# Substitutions in a minibinder against the cyclophilin domain of cyp7

Our target is the cyclophilin-type domain of the peptidylprolyl isomerase cyp7 from Schizosaccharomyces pombe.

Target sequence: ATGTVILKTTRGDIQIELWCKEVPKACRNFIQLCLEGYYDGTIVHRVVPEFLIQGGDPTGTGMGGESIYGEPFAVETHPRLRFIRRGLVGMACTENEGNNSQFFITLGPTPEWNGKQTLFGRVVGDTIYNVVRISELELDANQRPVFPPKIISTEV

Starting binder sequence: MSEIIKKIEEAAKKANLDEIRKEIIKELIEKLKEAGVKTPEEAVKVINKYQEEAYKKYAKNKEFKYITLSEKFGGLRYFVEALKENN

Predicted complex (target, then binder):
């Protein structure tokens, strides 16, 4: 079965369908962080044009975030889940860092990340256009939106 | 160790980072120590240089680690900029 999360942001809702059967550890982490209000008040702190938008860091710096497991957890992949289009949701980590709370949403295909990055969900419906609009915001020199969108709350 | 480095280390501790990310930031701070930075402005210049280098490596290699490395330098700049606002 799939799960669904809605990120209610200052730039519109982003509805995400999760592959809970295929990627259970990452999905449990994301859902539980949402249920705990962990993402409330966090921002989209980074946009890499044509590649991704990124958020989920309570510090807003790109250095923070915690998983529900008390430590970072390993990359979790499934052979049927590939970075073949925009709107795919993955954990923002390297293999050596491990997953925490930070996530990204793709803005186009990134097949070079297949098998190397945790892919756990997809943006559904017309809410993808809110992701696109966020990706088009004015950025500072750190690829940070000048006025970062904020996650107001989440719905599971 | 310069006063600015000490303050940056203190700000990083307050961010409540996990152990892996603590080690990452220690390595980045070592680059500031090697550069001999004495002021926040000097630290920002060094950070900007390394951030740009990481983006150039990503453009060549498309490896996710260079995107995250660039972001980690950006995060370090945030610690530095916060110190300027608290003075």
């Amino acid at each position: 079965a799939t799960g669904t999360v809605i990120l209610k942001t200052t730039r519109g809702d982003i509805q995400i369908e999760l592959w809970c059967k295929e990627v259970p550890k990452a999905c449990r982490n994301f859902i539980q962080l949402c249920l705990e209000g962990y993402y409330d008040g966090t921002i989209v702190h980074r946009v890499v044009p044509e590649f991704l938008i990124q958020g989920g860091d309570p510090t807003g710096t790109g250095m923070g975030g915690e998983s529900i497991y008390g430590e970072p957890f390993a990359v979790e992949t499934h052979p049927r889940l590939r970075f073949i289009r925009r709107g795919l949701v993955g954990m923002a980590c390297t293999e050596n860092e491990g997953n925490n709370s930070q996530f990204f949403i793709t803005l186009g295909p990134t097949p070079e990340w297949n098998g190397k990055q945790t892919l756990f969900g997809r943006v559904v419906g017309d809410t993808i256009y809110n992701v696109v609009r966020i990706s088009e915001l004015e950025l500072d020199a750190n690829q940070r939106p000048v006025f970062p969108p904020k996650i107001i709350s989440t719905e599971v | 160790m310069s006063e600015i480095i000490k303050k940056i280390e203190e700000a990083a501790k307050k961010a409540n980072l996990d152990e892996i990310r603590k080690e990452i930031i220690k390595e980045l701070i070592e680059k500031l120590k090697e550069a001999g930075v004495k002021t926040p402005e000097e630290a920002v210049k060094v950070i900007n240089k390394y951030q740009e280098e990481a983006y150039k490596k990503y453009a060549k290699n498309k490896e996710f680690k260079y995107i995250t490395l660039s972001e980690k330098f950006g995060g370090l700049r945030y610690f530095v900029e916060a110190l300027k606002e608290n003075n």

All the structures and binding outcomes that follow were computed, and none was measured.

## 1. F64→L + K72→M

We begin in the binder's fourth helix, where F64→L + K72→M was predicted to be deleterious. F64 had nestled among the target's A92, C93, F104, W113 and Q117, while K72 had formed a salt bridge with target E97. The variant could not be placed reliably on the target. An aromatic ring and a positive charge went together, so we cannot divide the blame here.

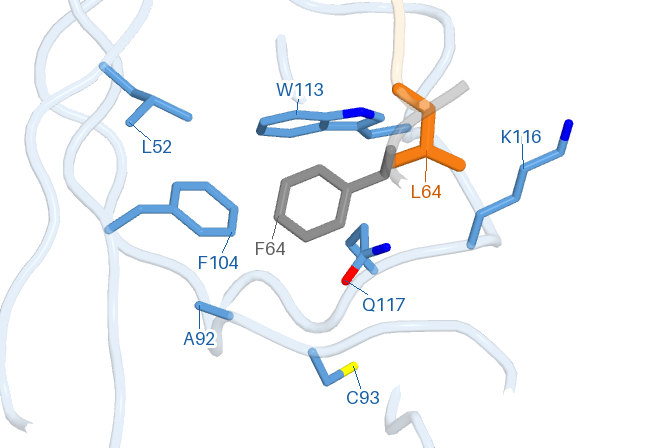
F64→L, with the old side chain in gray, the new one in orange and target residues, including A92, F104 and W113, in blue. The close-ups each come from a single predicted structure, whose polar contacts are dashed; the discussion ignores those that don't recur across predictions.

## 2. Y58→F

With Y58→F, in the third helix, the modelled interface improved greatly. The tyrosine had rested against target F51, and the phenylalanine reached both F51 and W113. The chemical difference is just a hydroxyl, so this aromatic patch probably suits a wholly nonpolar ring. This variant became the running best.

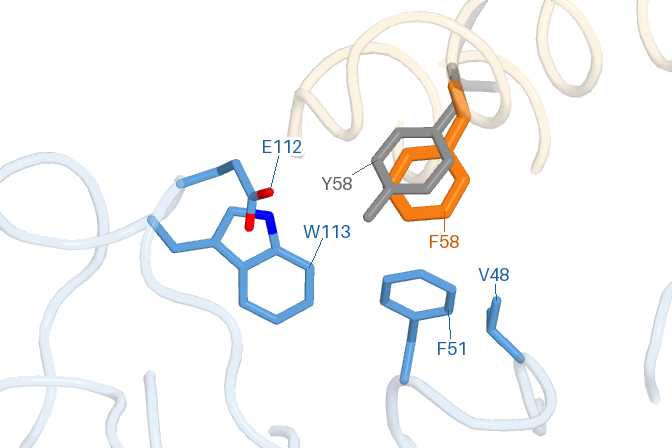
Y58→F beside target V48, F51, E112 and W113.

## 3. D18→S + Y78→D

Next came D18→S + Y78→D, and computed binding went down. In a binder loop, D18 had leaned on target P72, whereas serine found no lasting partner. In the fourth helix, Y78 had lain against target T61 and R144, whereas aspartate only grazed N142 and R144. Either loss could have mattered.

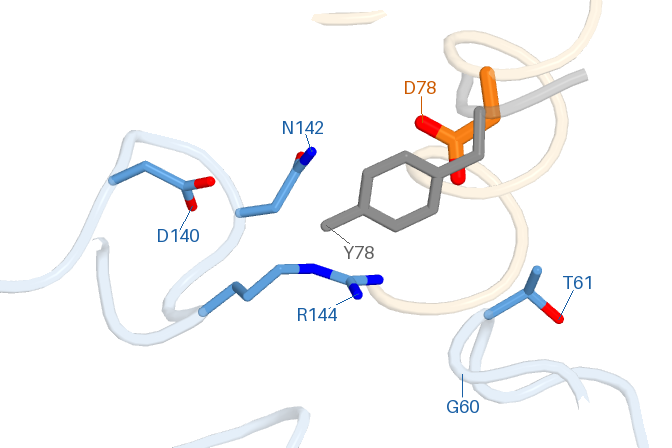
Y78→D, one substitution of the pair, near target T61, N142 and R144.

## 4. Y78→D

Taken alone, Y78→D was computed to be unfavorable. The aspartate made a hydrogen bond to target N142 but gave up the ring's packing against T61 and R144. A short, charged side chain apparently could not replace that broad surface, and the running best still carried only Y58→F.

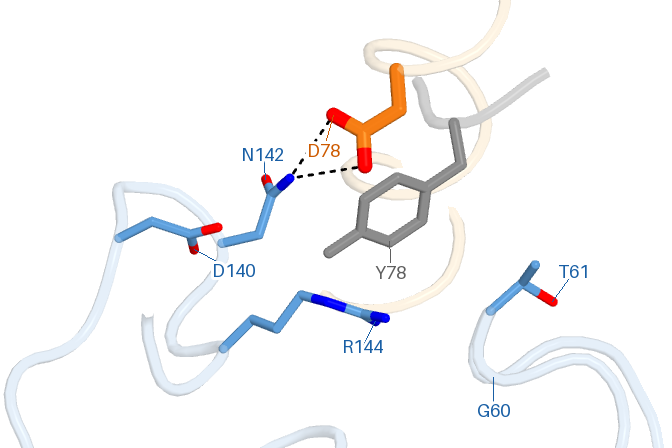
Y78→D among target G60, T61, D140, N142 and R144.

## 5. E63→A + K72→L

The pair E63→A + K72→L made the modelled interface deteriorate. Binder loop position 63 merely brushed target W113, before and after. At position 72, leucine still touched target M63 but lost the lysine's salt bridge to E97 and its hydrogen bond to the G62 backbone. That makes the lysine's removal the likelier cause, though this variant did not isolate it.

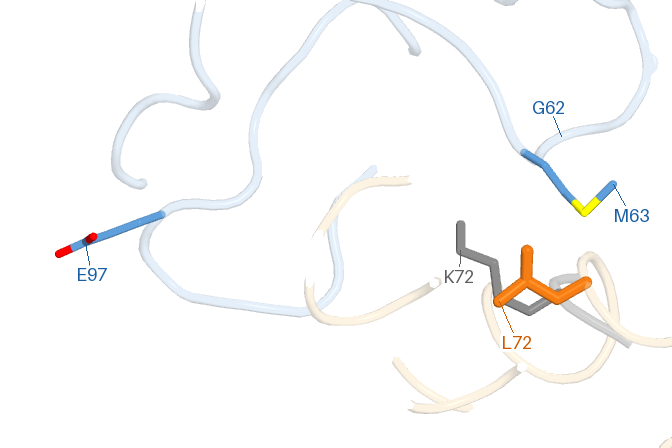
K72→L with target G62, M63 and E97.

## 6. Q51→Y

Back in the third helix, Q51→Y was predicted to be beneficial. Glutamine had hydrogen-bonded to target N142, and tyrosine bonded to target R46 instead, perhaps helped by its longer, stiffer reach. Meanwhile binder K72 let go of target G62 and M63 but kept its salt bridge. The substitution joined Y58→F in the running best.

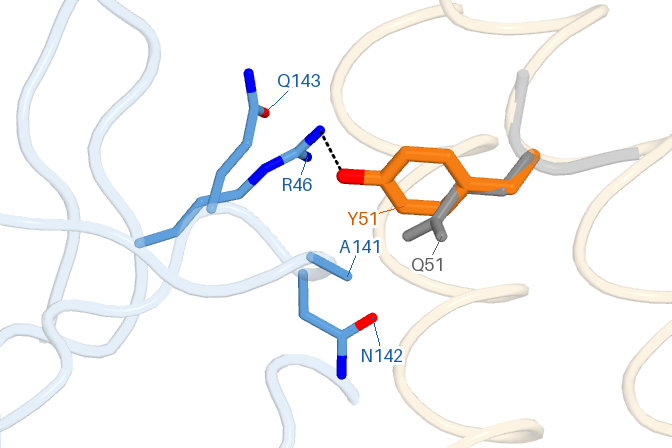
Q51→Y near target R46, N142 and Q143.

## 7. R21→Y

In the second helix, R21→Y sent computed binding sharply down. Arginine had donated hydrogen bonds to the backbone of target E97 and G98, whereas tyrosine simply lay against E97. Binder D18 also ended up near that same acidic side chain. Lost hydrogen bonds and charge repulsion offer a plausible explanation.

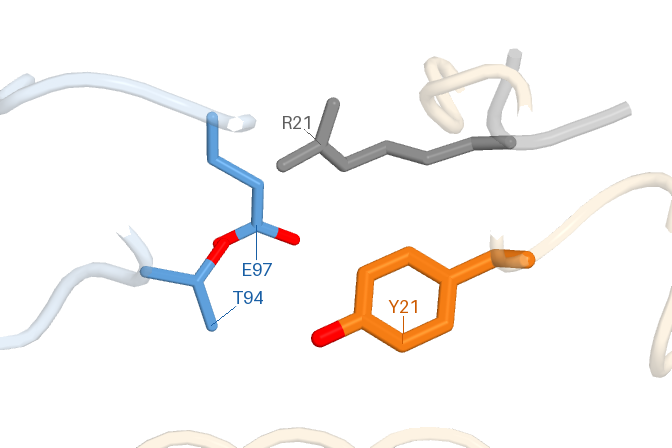
R21→Y near target T94 and E97, with the old binder laid onto the new pose.

## 8. D18→V

The loop substitution D18→V was computed to be strongly unfavorable. Valine touched target P72 just as aspartate had, so the local contact does not explain the result. Nearby, binder L17 left target M63, and binder R21 shifted from target E97 toward the backbone of M63 and G64. The branched side chain may have changed how the loop sat.

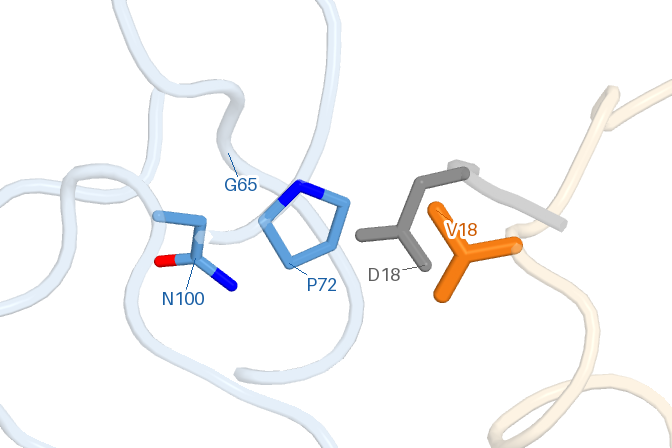
D18→V beside target G65, P72 and N100.

## 9. N16→R

In the same loop, N16→R was predicted to be slightly deleterious. Both side chains only skimmed target E66. Elsewhere, binder Y51 gained packing against target R46 and Q143, while binder I20 lost touch with target E97. These mixed changes give no clear reason for the small decline.

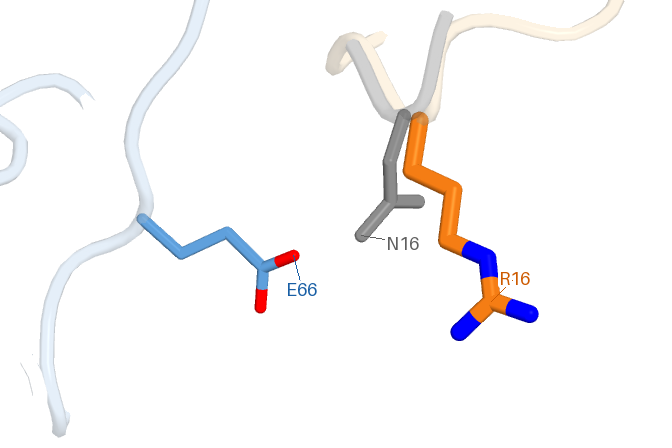
N16→R next to target E66.

## 10. F64→E

With F64→E, the modelled interface deteriorated severely, and no dependable bound arrangement emerged. Consider where the phenylalanine had been: in a largely nonpolar pocket formed by target L52, A92, F104, W113 and Q117. Glutamate would sacrifice the ring's packing and bring a charge that is costly to bury, which probably accounts for the outcome.

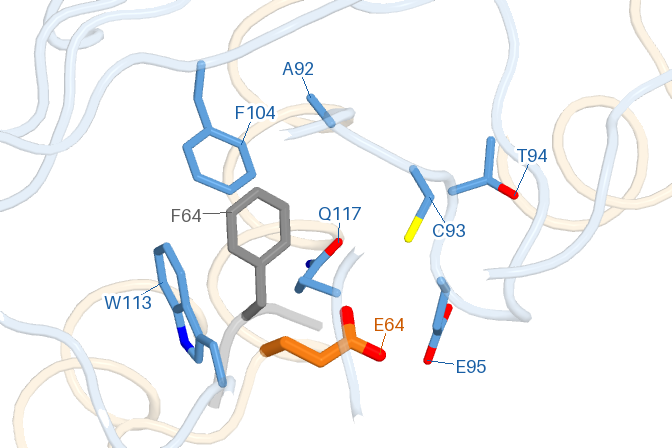
F64→E with target residues including A92, F104, W113 and Q117.

## 11. R21→Q + F79→L

When R21→Q + F79→L were made together, computed binding went up. Glutamine hydrogen-bonded to target E97 and packed against it, retaining a polar link that tyrosine at this position had lacked. In the fourth helix, position 79 moved from target M63 to T61. The binder's loop also resettled, with A15 against target M63 and N16 bonded to the target's E97 backbone. We cannot credit either substitution alone, and both entered the running best.

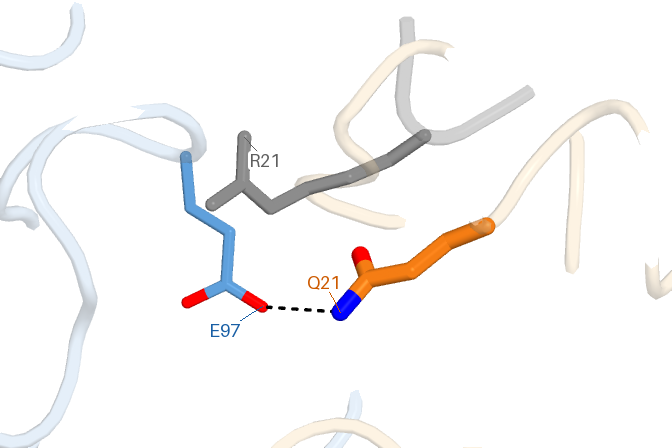
R21→Q beside target E97, with the old binder laid onto the new pose.

## 12. E81→H

Toward the end of the fourth helix, E81→H was predicted to be neutral. Glutamate had hardly reached target N142, and histidine made no persistent contact, so there was seemingly little to lose. The running best stayed as it was.

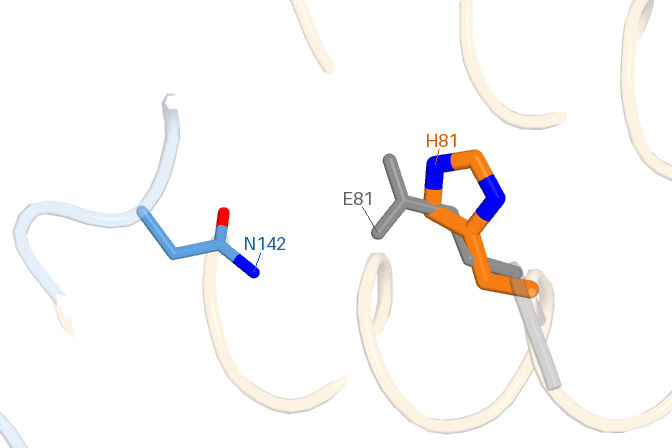
E81→H near target N142.

## 13. R77→Y

One helical turn earlier, R77→Y left computed binding about level. Arginine had hydrogen-bonded to target N142 and the A141 backbone, while tyrosine made only glancing contact with N142. Binder Y51, however, gained hydrogen bonds to target R46 and the N142 backbone, which may have compensated. The substitution was not kept.

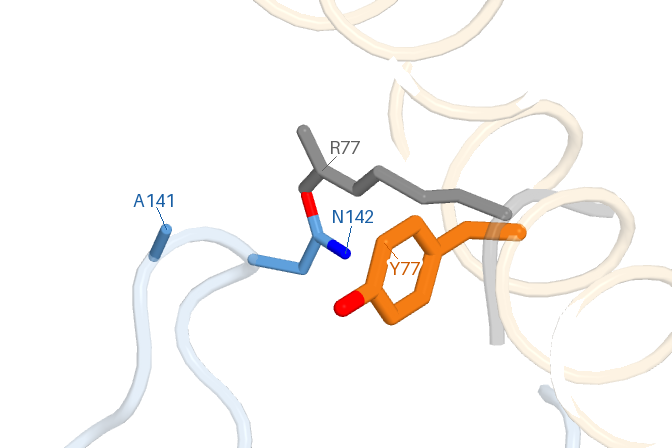
R77→Y beside target A141 and N142.

## 14. Y50→H + Y55→V

The third-helix pair Y50→H + Y55→V was computed to make little difference. Position 50 had no stable contact with the target in either form. Y55 had packed against target V48 and Q143 and hydrogen-bonded to the latter, and valine did none of this. Those contacts appear to have been dispensable in this setting, though the pair was not carried forward.

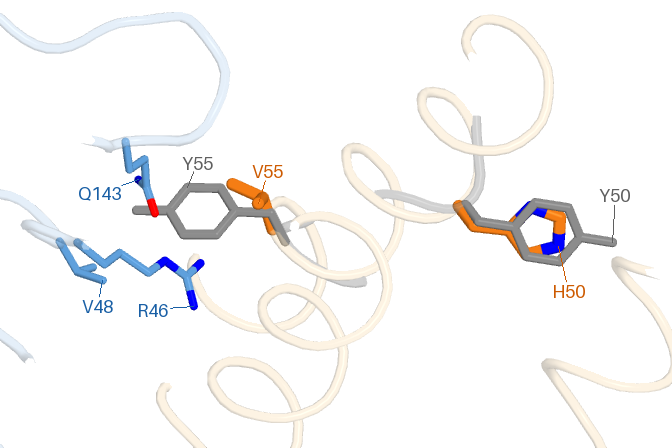
Y50→H + Y55→V with target R46, V48 and Q143.

## 15. E81→L

After E81→L, the modelled interface was neither better nor worse. Leucine, like histidine, dropped the glutamate's faint contact with target N142 and found no replacement. This suggests a tolerant position at the rim of the site. The running best retained E81.

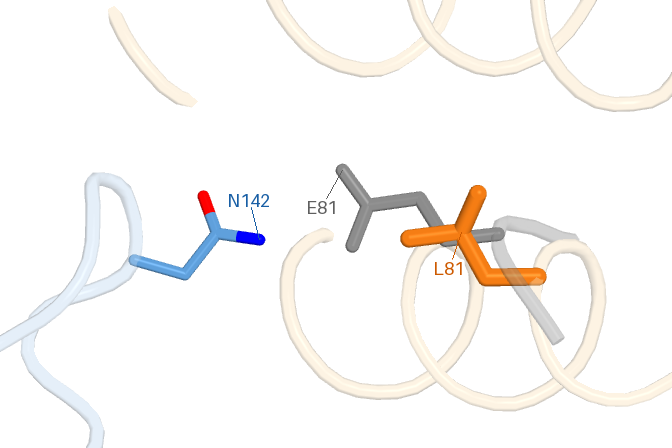
E81→L near target N142.

## 16. K72→M

Now take K72→M by itself, which was predicted to be highly deleterious. Methionine is long and flexible like lysine, but uncharged. It lost the salt bridge to target E97 and scarcely met M63, and binder N16 also lost contacts with target E97 and G98. We can infer that the charge helped hold the binder against this target loop.

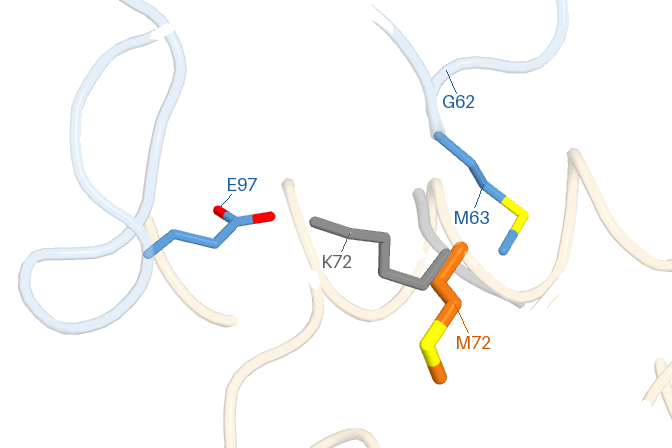
K72→M with target G62, M63 and E97.

## 17. K72→L

With K72→L alone, computed binding fell steeply. Leucine did pack against target M63, yet the salt bridge to E97 was gone again, along with binder N16's hydrogen bonds to the target's E97 and G98 backbone. Nonpolar packing seems to have been a poor exchange for the charge pair.

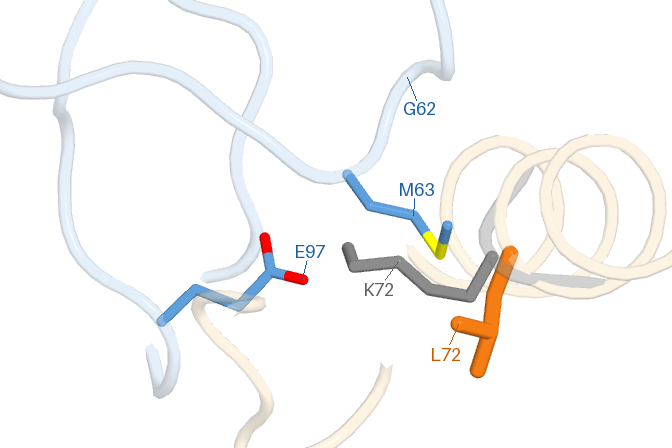
K72→L as a single substitution, beside target G62, M63 and E97.

## 18. F58→M

In the third helix, F58→M was computed to be very unfavorable. Methionine settled against target V48, abandoning the ring's contacts with F51 and W113, and binder K72 lost its salt bridge too. Hydrophobicity alone was apparently insufficient, and the flat aromatic shape probably mattered as well.

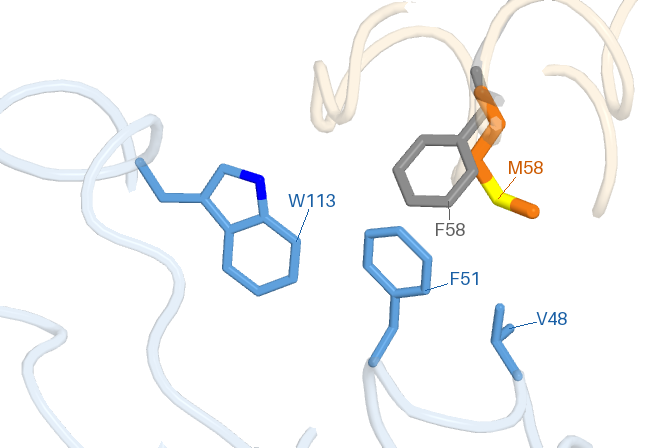
F58→M among target V48, F51 and W113.

## What this target wants from a binder

The best design overall carried R21→Q + Q51→Y + Y58→F + F79→L. Its predicted binding was far better than that of the start, and its interface was modelled with confidence.

Final binder sequence: MSEIIKKIEEAAKKANLDEIQKEIIKELIEKLKEAGVKTPEEAVKVINKYYEEAYKKFAKNKEFKYITLSEKFGGLRYLVEALKENN

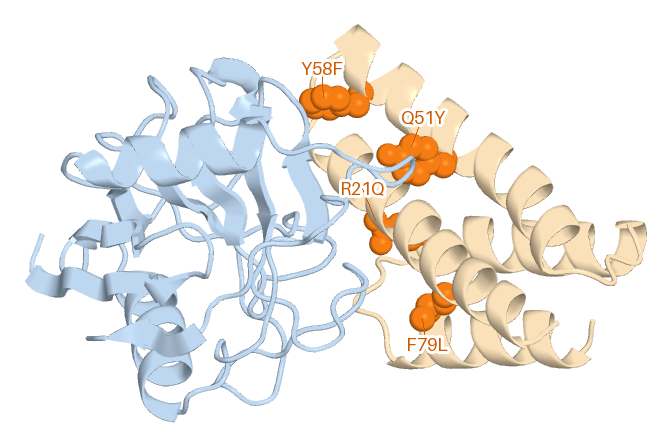
The whole final complex, with the target in pale blue, the binder in pale orange and the side chains that differ from the start as orange spheres.

So what should we take away? The predictions favor a binder anchored by aromatic rings and a well-placed positive charge. Phenylalanine at binder position 64 filled the pocket around target F104 and W113. Phenylalanine at 58 met target F51 and W113 and outperformed both tyrosine and methionine. Lysine at 72 paired with target E97.

Around those anchors, the predictions favor tyrosine over glutamine at binder position 51, tyrosine over aspartate at 78, and a flexible hydrogen-bonding side chain at 21, where glutamine did well in combination with leucine at 79. Position 81, position 77 and the pair at 50 and 55 tolerated the substitutions tried. Binder I67, S70 and E71 made hydrogen bonds around target H45, R46 and Q54, but were never varied, so their importance remains untested.

The changes to avoid, by these predictions, are an acidic side chain at binder position 64, loss of the ring at 58, a nonpolar replacement for the lysine at 72, valine at 18 and tyrosine at 21.